Fitting a nanobody to a Streptomyces helix-turn-helix regulator

How does a binder grip a surface that mixes small alanines, aromatic rings and charges of both signs? It has to cover the nonpolar patches while leaving each charge either a partner or access to water. That is the problem posed by this largely helical site on a helix-turn-helix transcriptional regulator from Streptomyces.

Here is the target sequence, which may be one domain of the protein: MIRSGGRGALSAPQAYALGHRLREVREEQGLTRGQAADAAALFPTWISQIEGGEIHDLETVRAYARALGARVTGPRVMGARTARVRRP

And here is the starting nanobody: QVQLVESGGGLVQAGASLRLSCAASGSVSSDSVHIFGWYRQAPGKQRELVAAIVVASGAANYADSVKGRFTISRDRAKNMVYLQMNSLKPEDTAVYYCNFASIGPGYITRSWGQGTQVTVSS

Predicted starting complex, target first:
């Protein structure tokens, strides 16, 4: 697991999983990559790279996730509307 | 709030280099992700993002038109961000703006500098 408090790098599997999930969240919101990029102050190509798992910088991925209204709390947990399993 | 002051613009010949500077001052939330960007706007065109850097990690990206020629960097201790522009072309002529984005839970704020003119003659 990457150091979360140190703004560390994502592993390749983590980057892939988070990127794929963020693409789903963006598409569920009906946003193009250009629209999401404008909201996040990022390049549209950067959004494509994040969604493809090419970006391993946690802070960059977090910026995108926050712009979509999702939270990055760990590589397996997203703040998307329907991605969470409720816990007792 | 963050205030931004750009400097370093000017008139140069094609093939020359310039270094733009942006001094940032003010306060920011520690909860936010911070991104500096350089944008440019040529006459009659929309403002476009040229380079961006994530402050905490230093991760950077560029518009395709400037890759390999421009480098964004920051000095966290001095609250400065820079754009090194090499191999300048007439097509790079524009007003260049520094932008600071603060992306927090449920909000995004942006601050802009006044702009600095870069003119590249053939």
């Amino acid at each position: 697991m990457i150091r979360s408090g140190g703004r560390g790098a994502l592993s390749a599997p983590q980057a892939y999983a988070l990127g794929h999930r963020l693409r789903e969240v963006r598409e569920e919101q009906g946003l193009t990559r250009g629209q999401a990029a404008d909201a996040a102050a990022l390049f549209p190509t950067w959004i494509s790279q994040i969604e493809g798992g090419e970006i391993h910088d946690l802070e960059t991925v977090r910026a995108y996730a926050r712009a979509l209204g999702a939270r990055v709390t760990g590589p397996r947990v997203m703040g998307a509307r329907t991605a969470r399993v409720r816990r007792p | 709030q963050v205030q931004l002051v750009e400097s370093g613009g000017g008139l140069v010949q094609a093939g020359a280099s310039l270094r733009l500077s942006c001094a940032a001052s003010g306060s920011v939330s520690s909860d936010s992700v911070h991104i500096f960007g350089w944008y440019r706007q040529a006459p009659g065109k929309q403002r476009e993002l040229v380079a961006a850097i994530v402050v905490a990690s230093g991760a950077a990206n560029y518009a395709d038109s400037v890759k390999g020629r421009f480098t964004i960097s920051r000095d966290r201790a001095k609250n400065m961000v820079y754009l090194q522009m090499n191999s300048l072309k007439p097509e790079d002529t524009a007003v260049y703006y520094c932008n600071f984005a603060s992306i927090g839970p449920g909000y995004i704020t942006r601050s802009w500098g006044q702009g600095t003119q870069v003119t590249v003659s053939s």

Numbering runs sequentially along each chain, without an antibody scheme. All structures and outcomes here are computed predictions, and none has been confirmed by experiment.

At the outset, the binder's CDR1 meets target L42, R62, A63 and R66. CDR2 covers the target's aromatic F43 and W46 and acidic D57 and E59, while CDR3 lies against target D38 to A41, R66 and A67. Each mutant is compared with the parent sequence, the best design so far.

1. We begin in CDR2 with V54I+A56K. V54 rests against target W46, E59 and T60, while A56 only grazes E59. The mutant is predicted to bind more tightly and becomes the parent sequence. I54 keeps the same partners, and K56 now lies against E59. A longer, positive side chain plausibly suits that acidic neighbour, though the two mutations are not separated.

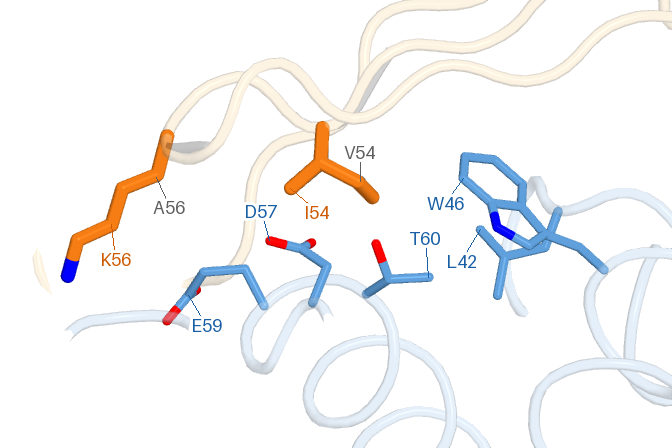
V54I+A56K near target W46, E59 and T60, with old side chains in gray, new ones in orange and target residues in blue. Throughout, dashed lines are the polar contacts of just the one model drawn; only those that persist from model to model count as bonds in the text.

2. I35A+G104F shrinks a CDR1 side chain and adds a ring to CDR3. I35 lightly touches target A40, A41, L42 and A63, and G104 skims target R66. Predicted binding is much weaker, and the parent sequence stays. The mutant cannot be placed reliably, so lost nonpolar cover and a crowded loop are only possibilities.

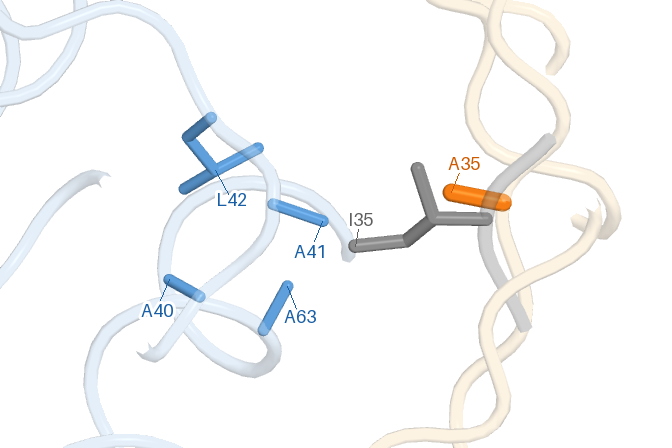
I35A beside target A40, A41, L42 and A63.

3. In I54V+G106A, the isoleucine starts against target W46, E59 and T60, and the CDR3 glycine just reaches target A70 and T73. Predicted binding is about unchanged, so we keep the parent sequence. V54 retains T60, A106 has no stable partner, and binder I103 gains a backbone hydrogen bond to target R66. Isoleucine's extra carbon seems dispensable, which hints that K56 matters more in the first mutant.

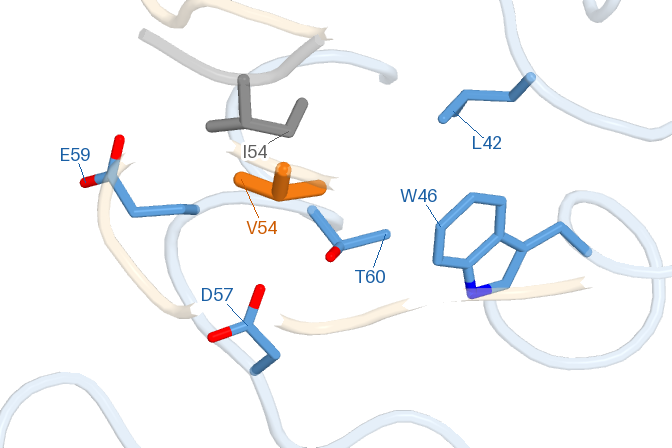
I54V among target W46, E59 and T60.

4. Next comes I54P+K56E+I108K. I54 contacts target W46, E59 and T60, K56 also meets E59, and I108 in CDR3 covers target A39, A67 and A70. This mutant is predicted to bind far more weakly and is dropped. No dependable complex emerges, but each mutation is suspect: proline restricts the backbone, glutamate would face another acid, and lysine would bring charge among alanines.

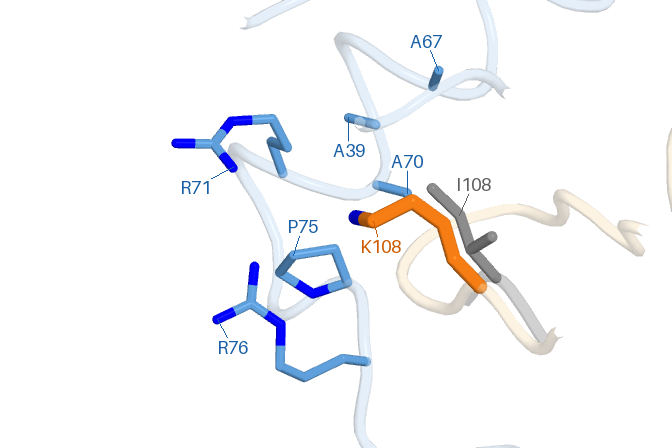
I108K with target A39, A67 and A70.

5. A59G removes just a methyl group, which CDR2 sets against target D57. The mutant is predicted to bind much more weakly, so alanine stays. G59 only brushes target W46 and D57, and a new contact between binder V33 and target R66 does not compensate. Here the loss belongs to one mutation, probably through poorer packing or a looser backbone.

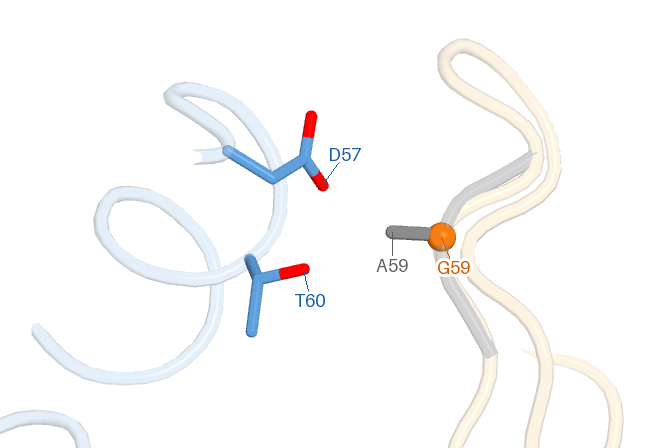
A59G next to target D57 and T60.

6. G104V+G106A+R110Y reworks CDR3. G104 grazes target R66, and G106 target A70 and T73, while R110 hydrogen-bonds to the backbone of target D38 and leans on A41. Binding is predicted to be far weaker, and we discard the mutant. Its placement is uncertain. Tyrosine may fail to replace arginine's hydrogen bond, or the loop may need a shape that glycine allows.

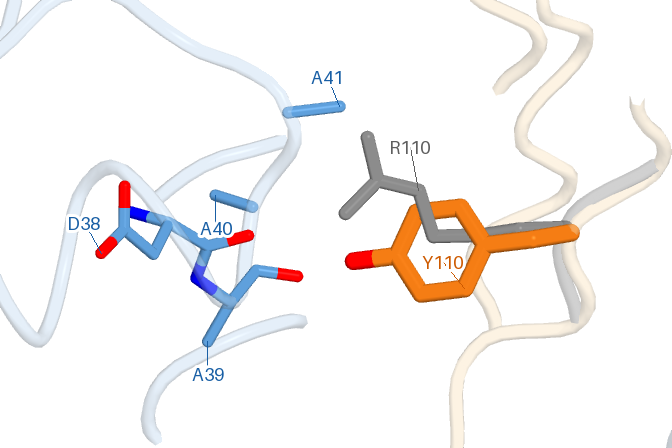
R110Y alongside target D38, A39, A40 and A41.

7. Now take S57H+T109Y. S57 in CDR2 hydrogen-bonds to target D57 and touches E59, whereas T109 in CDR3 has no lasting target contact. The pair is predicted to bind much more weakly and is set aside. With no trustworthy structure, we can only suggest that histidine is too large to reproduce serine's bond, and the tyrosine may contribute too.

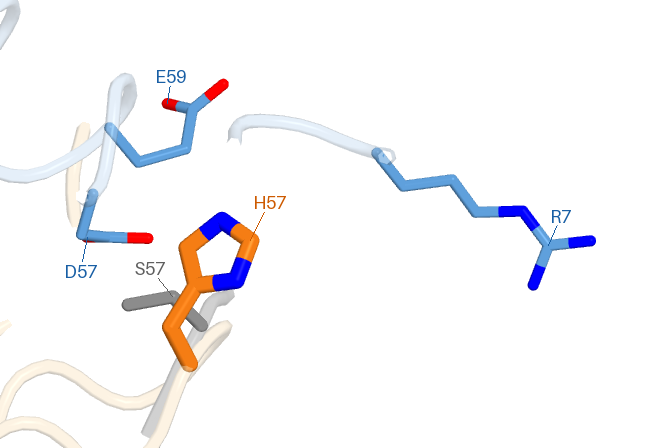
S57H near target R7, D57 and E59.

8. P105L replaces a CDR3 proline that hardly reaches target R66. This mutant is predicted to bind much more tightly and is our new parent sequence. L105 settles against target G69, A70 and R71. Meanwhile, target R66 gains a salt bridge from binder D31 and backbone hydrogen bonds from binder I103 and G106, although binder I108 leaves target A67. Leucine probably supplies nonpolar contact while freeing the backbone from proline's ring.

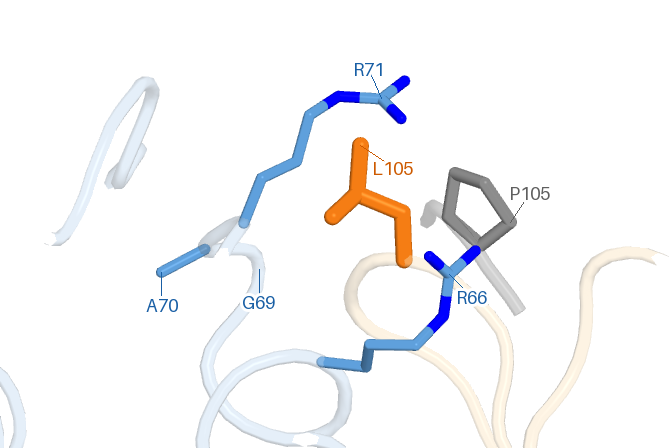
P105L beside target R66, G69, A70 and R71.

9. N61W+I103W introduces two tryptophans. N61 in CDR2 sits against target F43 and W46, and I103 in CDR3 contacts target A40, R66 and A67, with a backbone hydrogen bond to R66. The prediction is much weaker binding, so neither is kept. No clear binding arrangement appears, perhaps because one or both sites lack room for an indole ring.

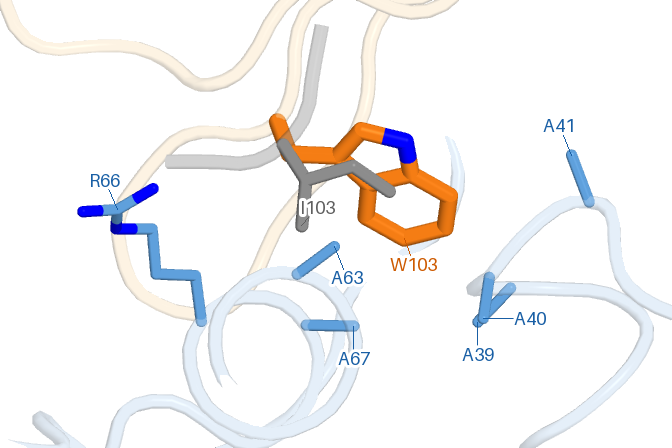
I103W among target A40, A63, R66 and A67.

10. Consider I35Y+G104D+T109W. I35 now rests on target L42, G104 skims target R66 and A67, and T109 grazes target P88. The mutant is predicted to bind far more weakly, leaving the parent sequence in place. The complex is too uncertain to interpret, although crowding by tyrosine or loss of glycine's flexibility would be plausible causes.

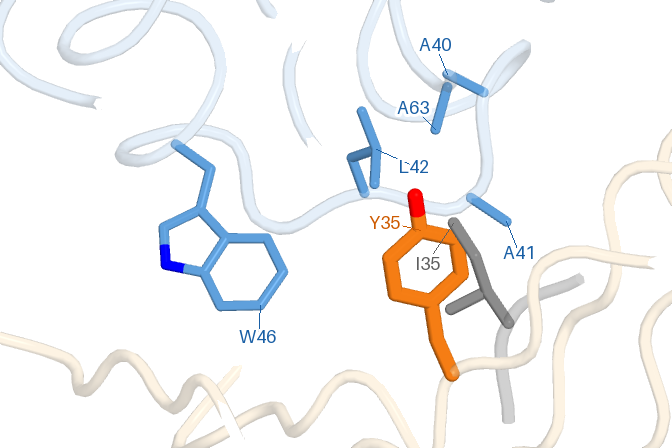
I35Y with target A40, A41, L42 and W46.

11. S32W+S57D changes two serines. S32 in CDR1 lightly touches target R66, and S57 hydrogen-bonds to target D57 while contacting E59. Predicted binding weakens sharply, and both serines stay. There is no reliable pose, but the new aspartate would face two target acids, so repulsion is a reasonable guess. The tryptophan's share is unknown.

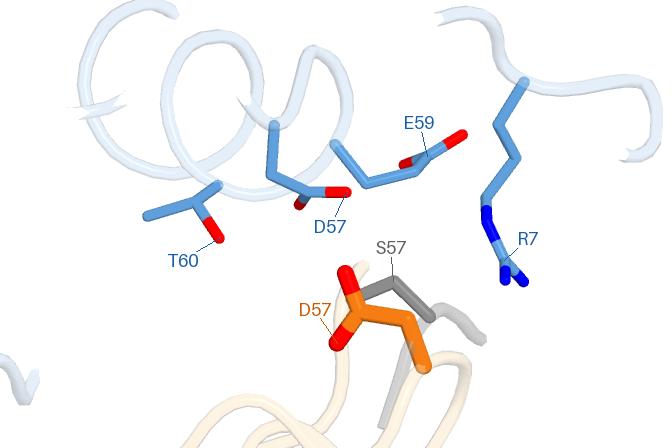
Binder S57D near target D57, E59 and T60.

12. With S32D+I108F, we start from a serine at the edge of target R66 and an isoleucine now against target A41. The mutant is predicted to bind much more weakly and goes no further. D32 still only grazes R66, forming no salt bridge, while F108 meets target A39 and R86 instead. The ring may fit poorly here, though the aspartate could also carry a cost.

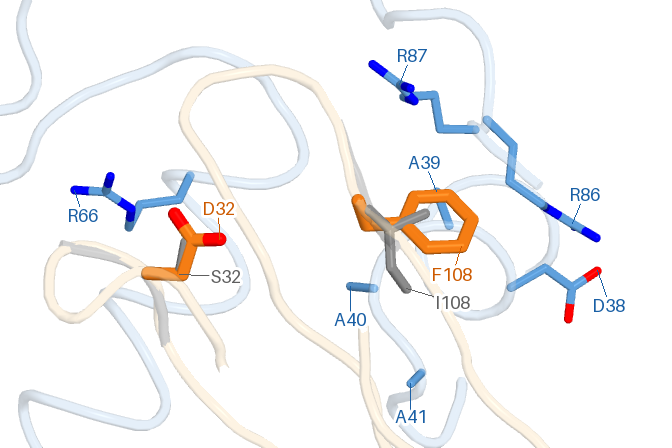
S32D+I108F with target A39, A41, R66 and R86.

13. V33F+A52P+L105E alters all three loops. V33 contacts target R62 and A63, A52 brushes target A41, F43 and W46, and L105 covers target G69 to R71. The mutant is predicted to bind about as tightly, and the parent sequence stands. F33 adds contact with target R66, P52 presses on F43 and W46, and E105 trades leucine's patch for a salt bridge with R66. However, binder D31 loses its bonds to R66, and binder K56 approaches the similarly charged target R62. Gains and losses may cancel.

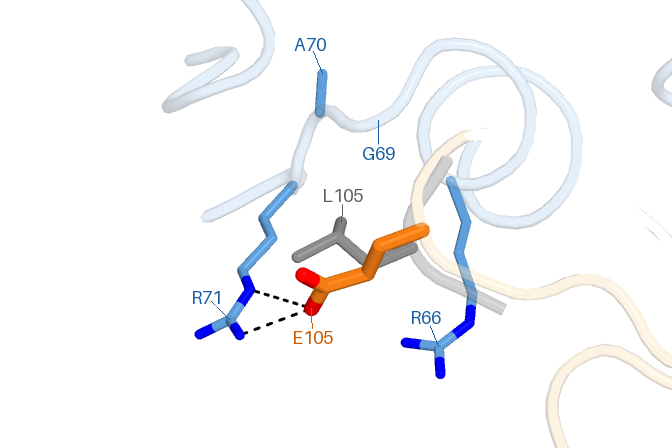
L105E beside target R66, G69, A70 and R71.

14. In A52P+I54V+I108T, A52 again starts by skimming target A41, F43 and W46. I54 lies against target W46, E59 and T60, and I108 against A41. This mutant is predicted to bind more tightly, and all three mutations enter the parent sequence. P52 meets both aromatic rings, V54 keeps E59 and T60, and T108 hydrogen-bonds to the backbone of target A39. Binder I103 also gains target A63, and binder L105 gains target R66. Proline's ring and threonine's hydroxyl could both help, but neither is tested alone.

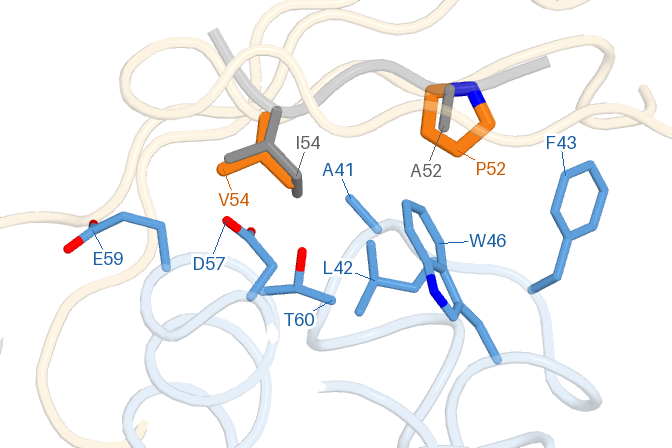
A52P+I54V near target F43, W46, E59 and T60.

15. We turn to N61I+L105W. N61 contacts target F43 and W46, and L105 spans target R66, G69, A70 and R71. Binding is predicted to be much weaker, so we pass over this mutant. I61 keeps both aromatic partners, but W105 loses R71, and binder I103 loses target A63 and its backbone bond to R66. The large indole may displace CDR3, though I61 could share the blame.

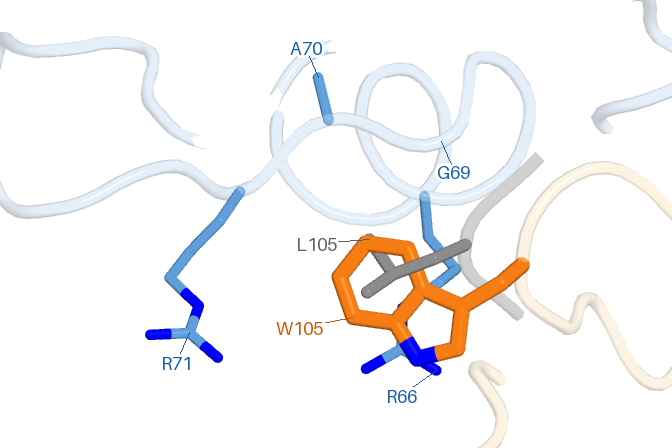
L105W with target R66, G69, A70 and R71.

16. I35Y+L105Q replaces two aliphatic residues, I35 against target A41 and L42, and L105 against target R66 and G69 to R71. The mutant is predicted to bind far more weakly and is not retained. No convincing complex is available to explain this. Tyrosine may be too bulky, and glutamine's amide may be a poor substitute for leucine's nonpolar tip.

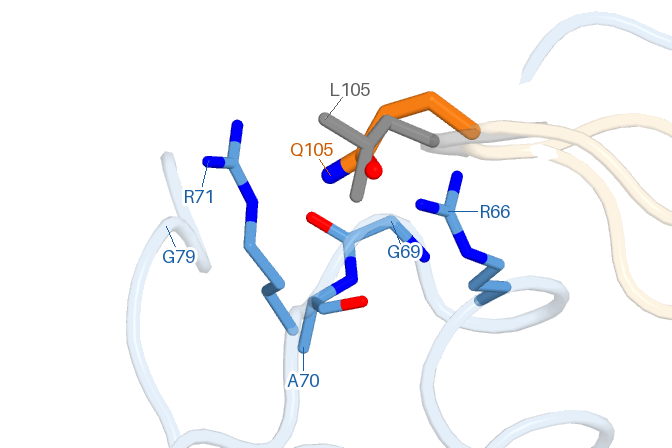
L105Q near target R66, G69, A70 and R71.

17. S57K+T109E adds opposite charges. S57 has its hydrogen bond to target D57 and its contact with E59, while T109 has no regular partner. Predicted binding is much weaker, and the parent sequence remains. K57 only brushes target R7, G8, D57 and E59. Binder A59 loses target D57 and binder I103 loses target A63, although binder V33 gains E59. Serine's size and hydrogen bond may matter more than complementary charge, but E109's effect is unresolved.

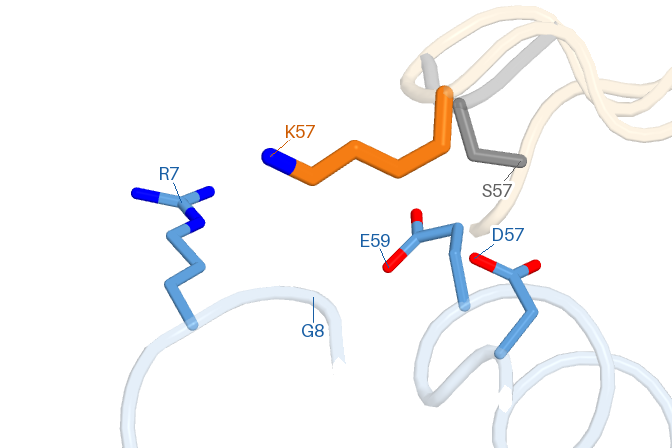
S57K among target R7, G8, D57 and E59.

18. Now for L105F+R110Q. L105 covers target R66 and G69 to R71, while R110 rests on target A41 and holds D38 by a salt bridge and a hydrogen bond to its backbone. The mutant is predicted to bind more weakly and is left behind. F105 keeps leucine's partners and adds a backbone hydrogen bond to target R84, but Q110 scarcely reaches D38 or A41. Binder I35 loses A41, and binder I103 its bond to R66. Losing arginine's reach and charge is a likely contributor.

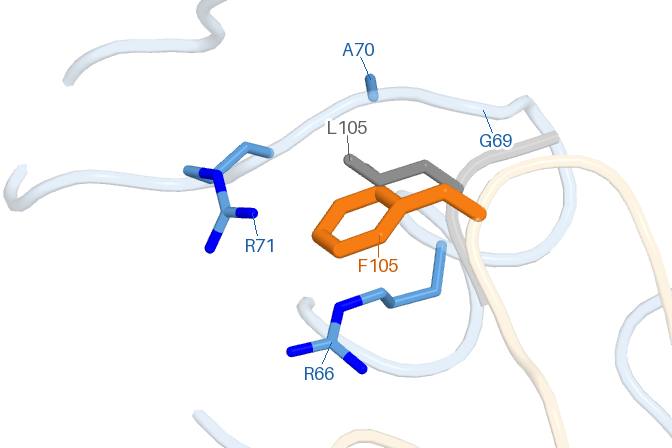
L105F alongside target R66, G69, A70 and R71.

19. A59S adds a hydroxyl to an alanine that now touches target W46 and D57. Predicted binding is essentially the same, so we keep alanine. S59 holds the D57 contact but not the one with W46. Together with the earlier glycine mutant, this suggests that the position needs a side chain and that a small polar one will do.

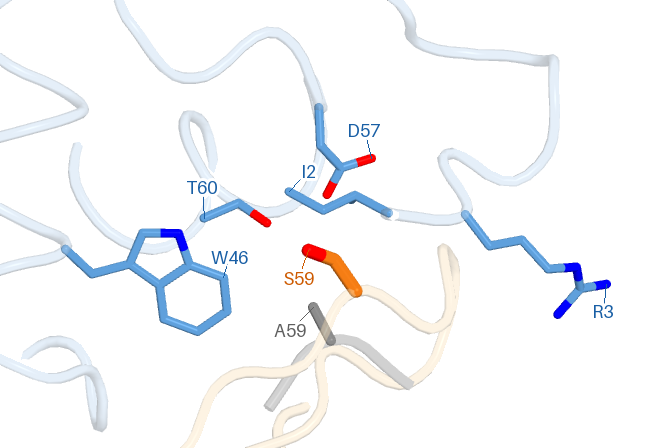
A59S near target W46, D57 and T60.

The best design overall is mutant 14, which differs from the start by A52P+A56K+P105L+I108T, with position 54 back to valine. Its interface is modelled with confidence, and it is predicted to bind much more tightly than the starting nanobody.

Here is its sequence: QVQLVESGGGLVQAGASLRLSCAASGSVSSDSVHIFGWYRQAPGKQRELVAPIVVKSGAANYADSVKGRFTISRDRAKNMVYLQMNSLKPEDTAVYYCNFASIGLGYTTRSWGQGTQVTVSS

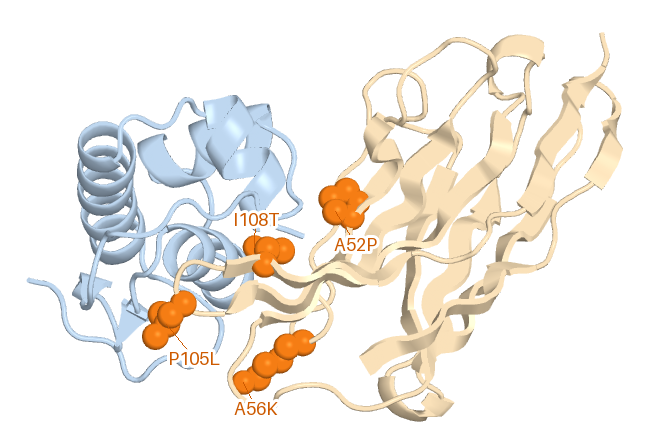
The whole final complex, with the target in pale blue, the binder in pale orange and side chains that differ from the start as orange spheres.

So what does this target want? In CDR3, the predictions favor leucine at 105, the clearest single gain, covering target G69 to R71 while the backbones of binder I103 and G106 hydrogen-bond to target R66. They also favor a design with hydrogen-bond donors facing target D38 and A39: a long, positive R110 and a compact T108. In CDR1, the favored design keeps aliphatic I35 against target A41 and L42.

In CDR2, the predictions favor P52 and N61 against target F43 and W46, and valine or isoleucine at 54. Facing target D57 and E59, they favor K56, a small hydrogen-bonding S57, and alanine or serine at 59.

They argue against glycine at binder position 59 and proline at 105. More tentatively, because these mutations come in combinations, they discourage replacing G104 or R110, putting charge or bulk at 57, and placing large rings at 35, 103 or 108.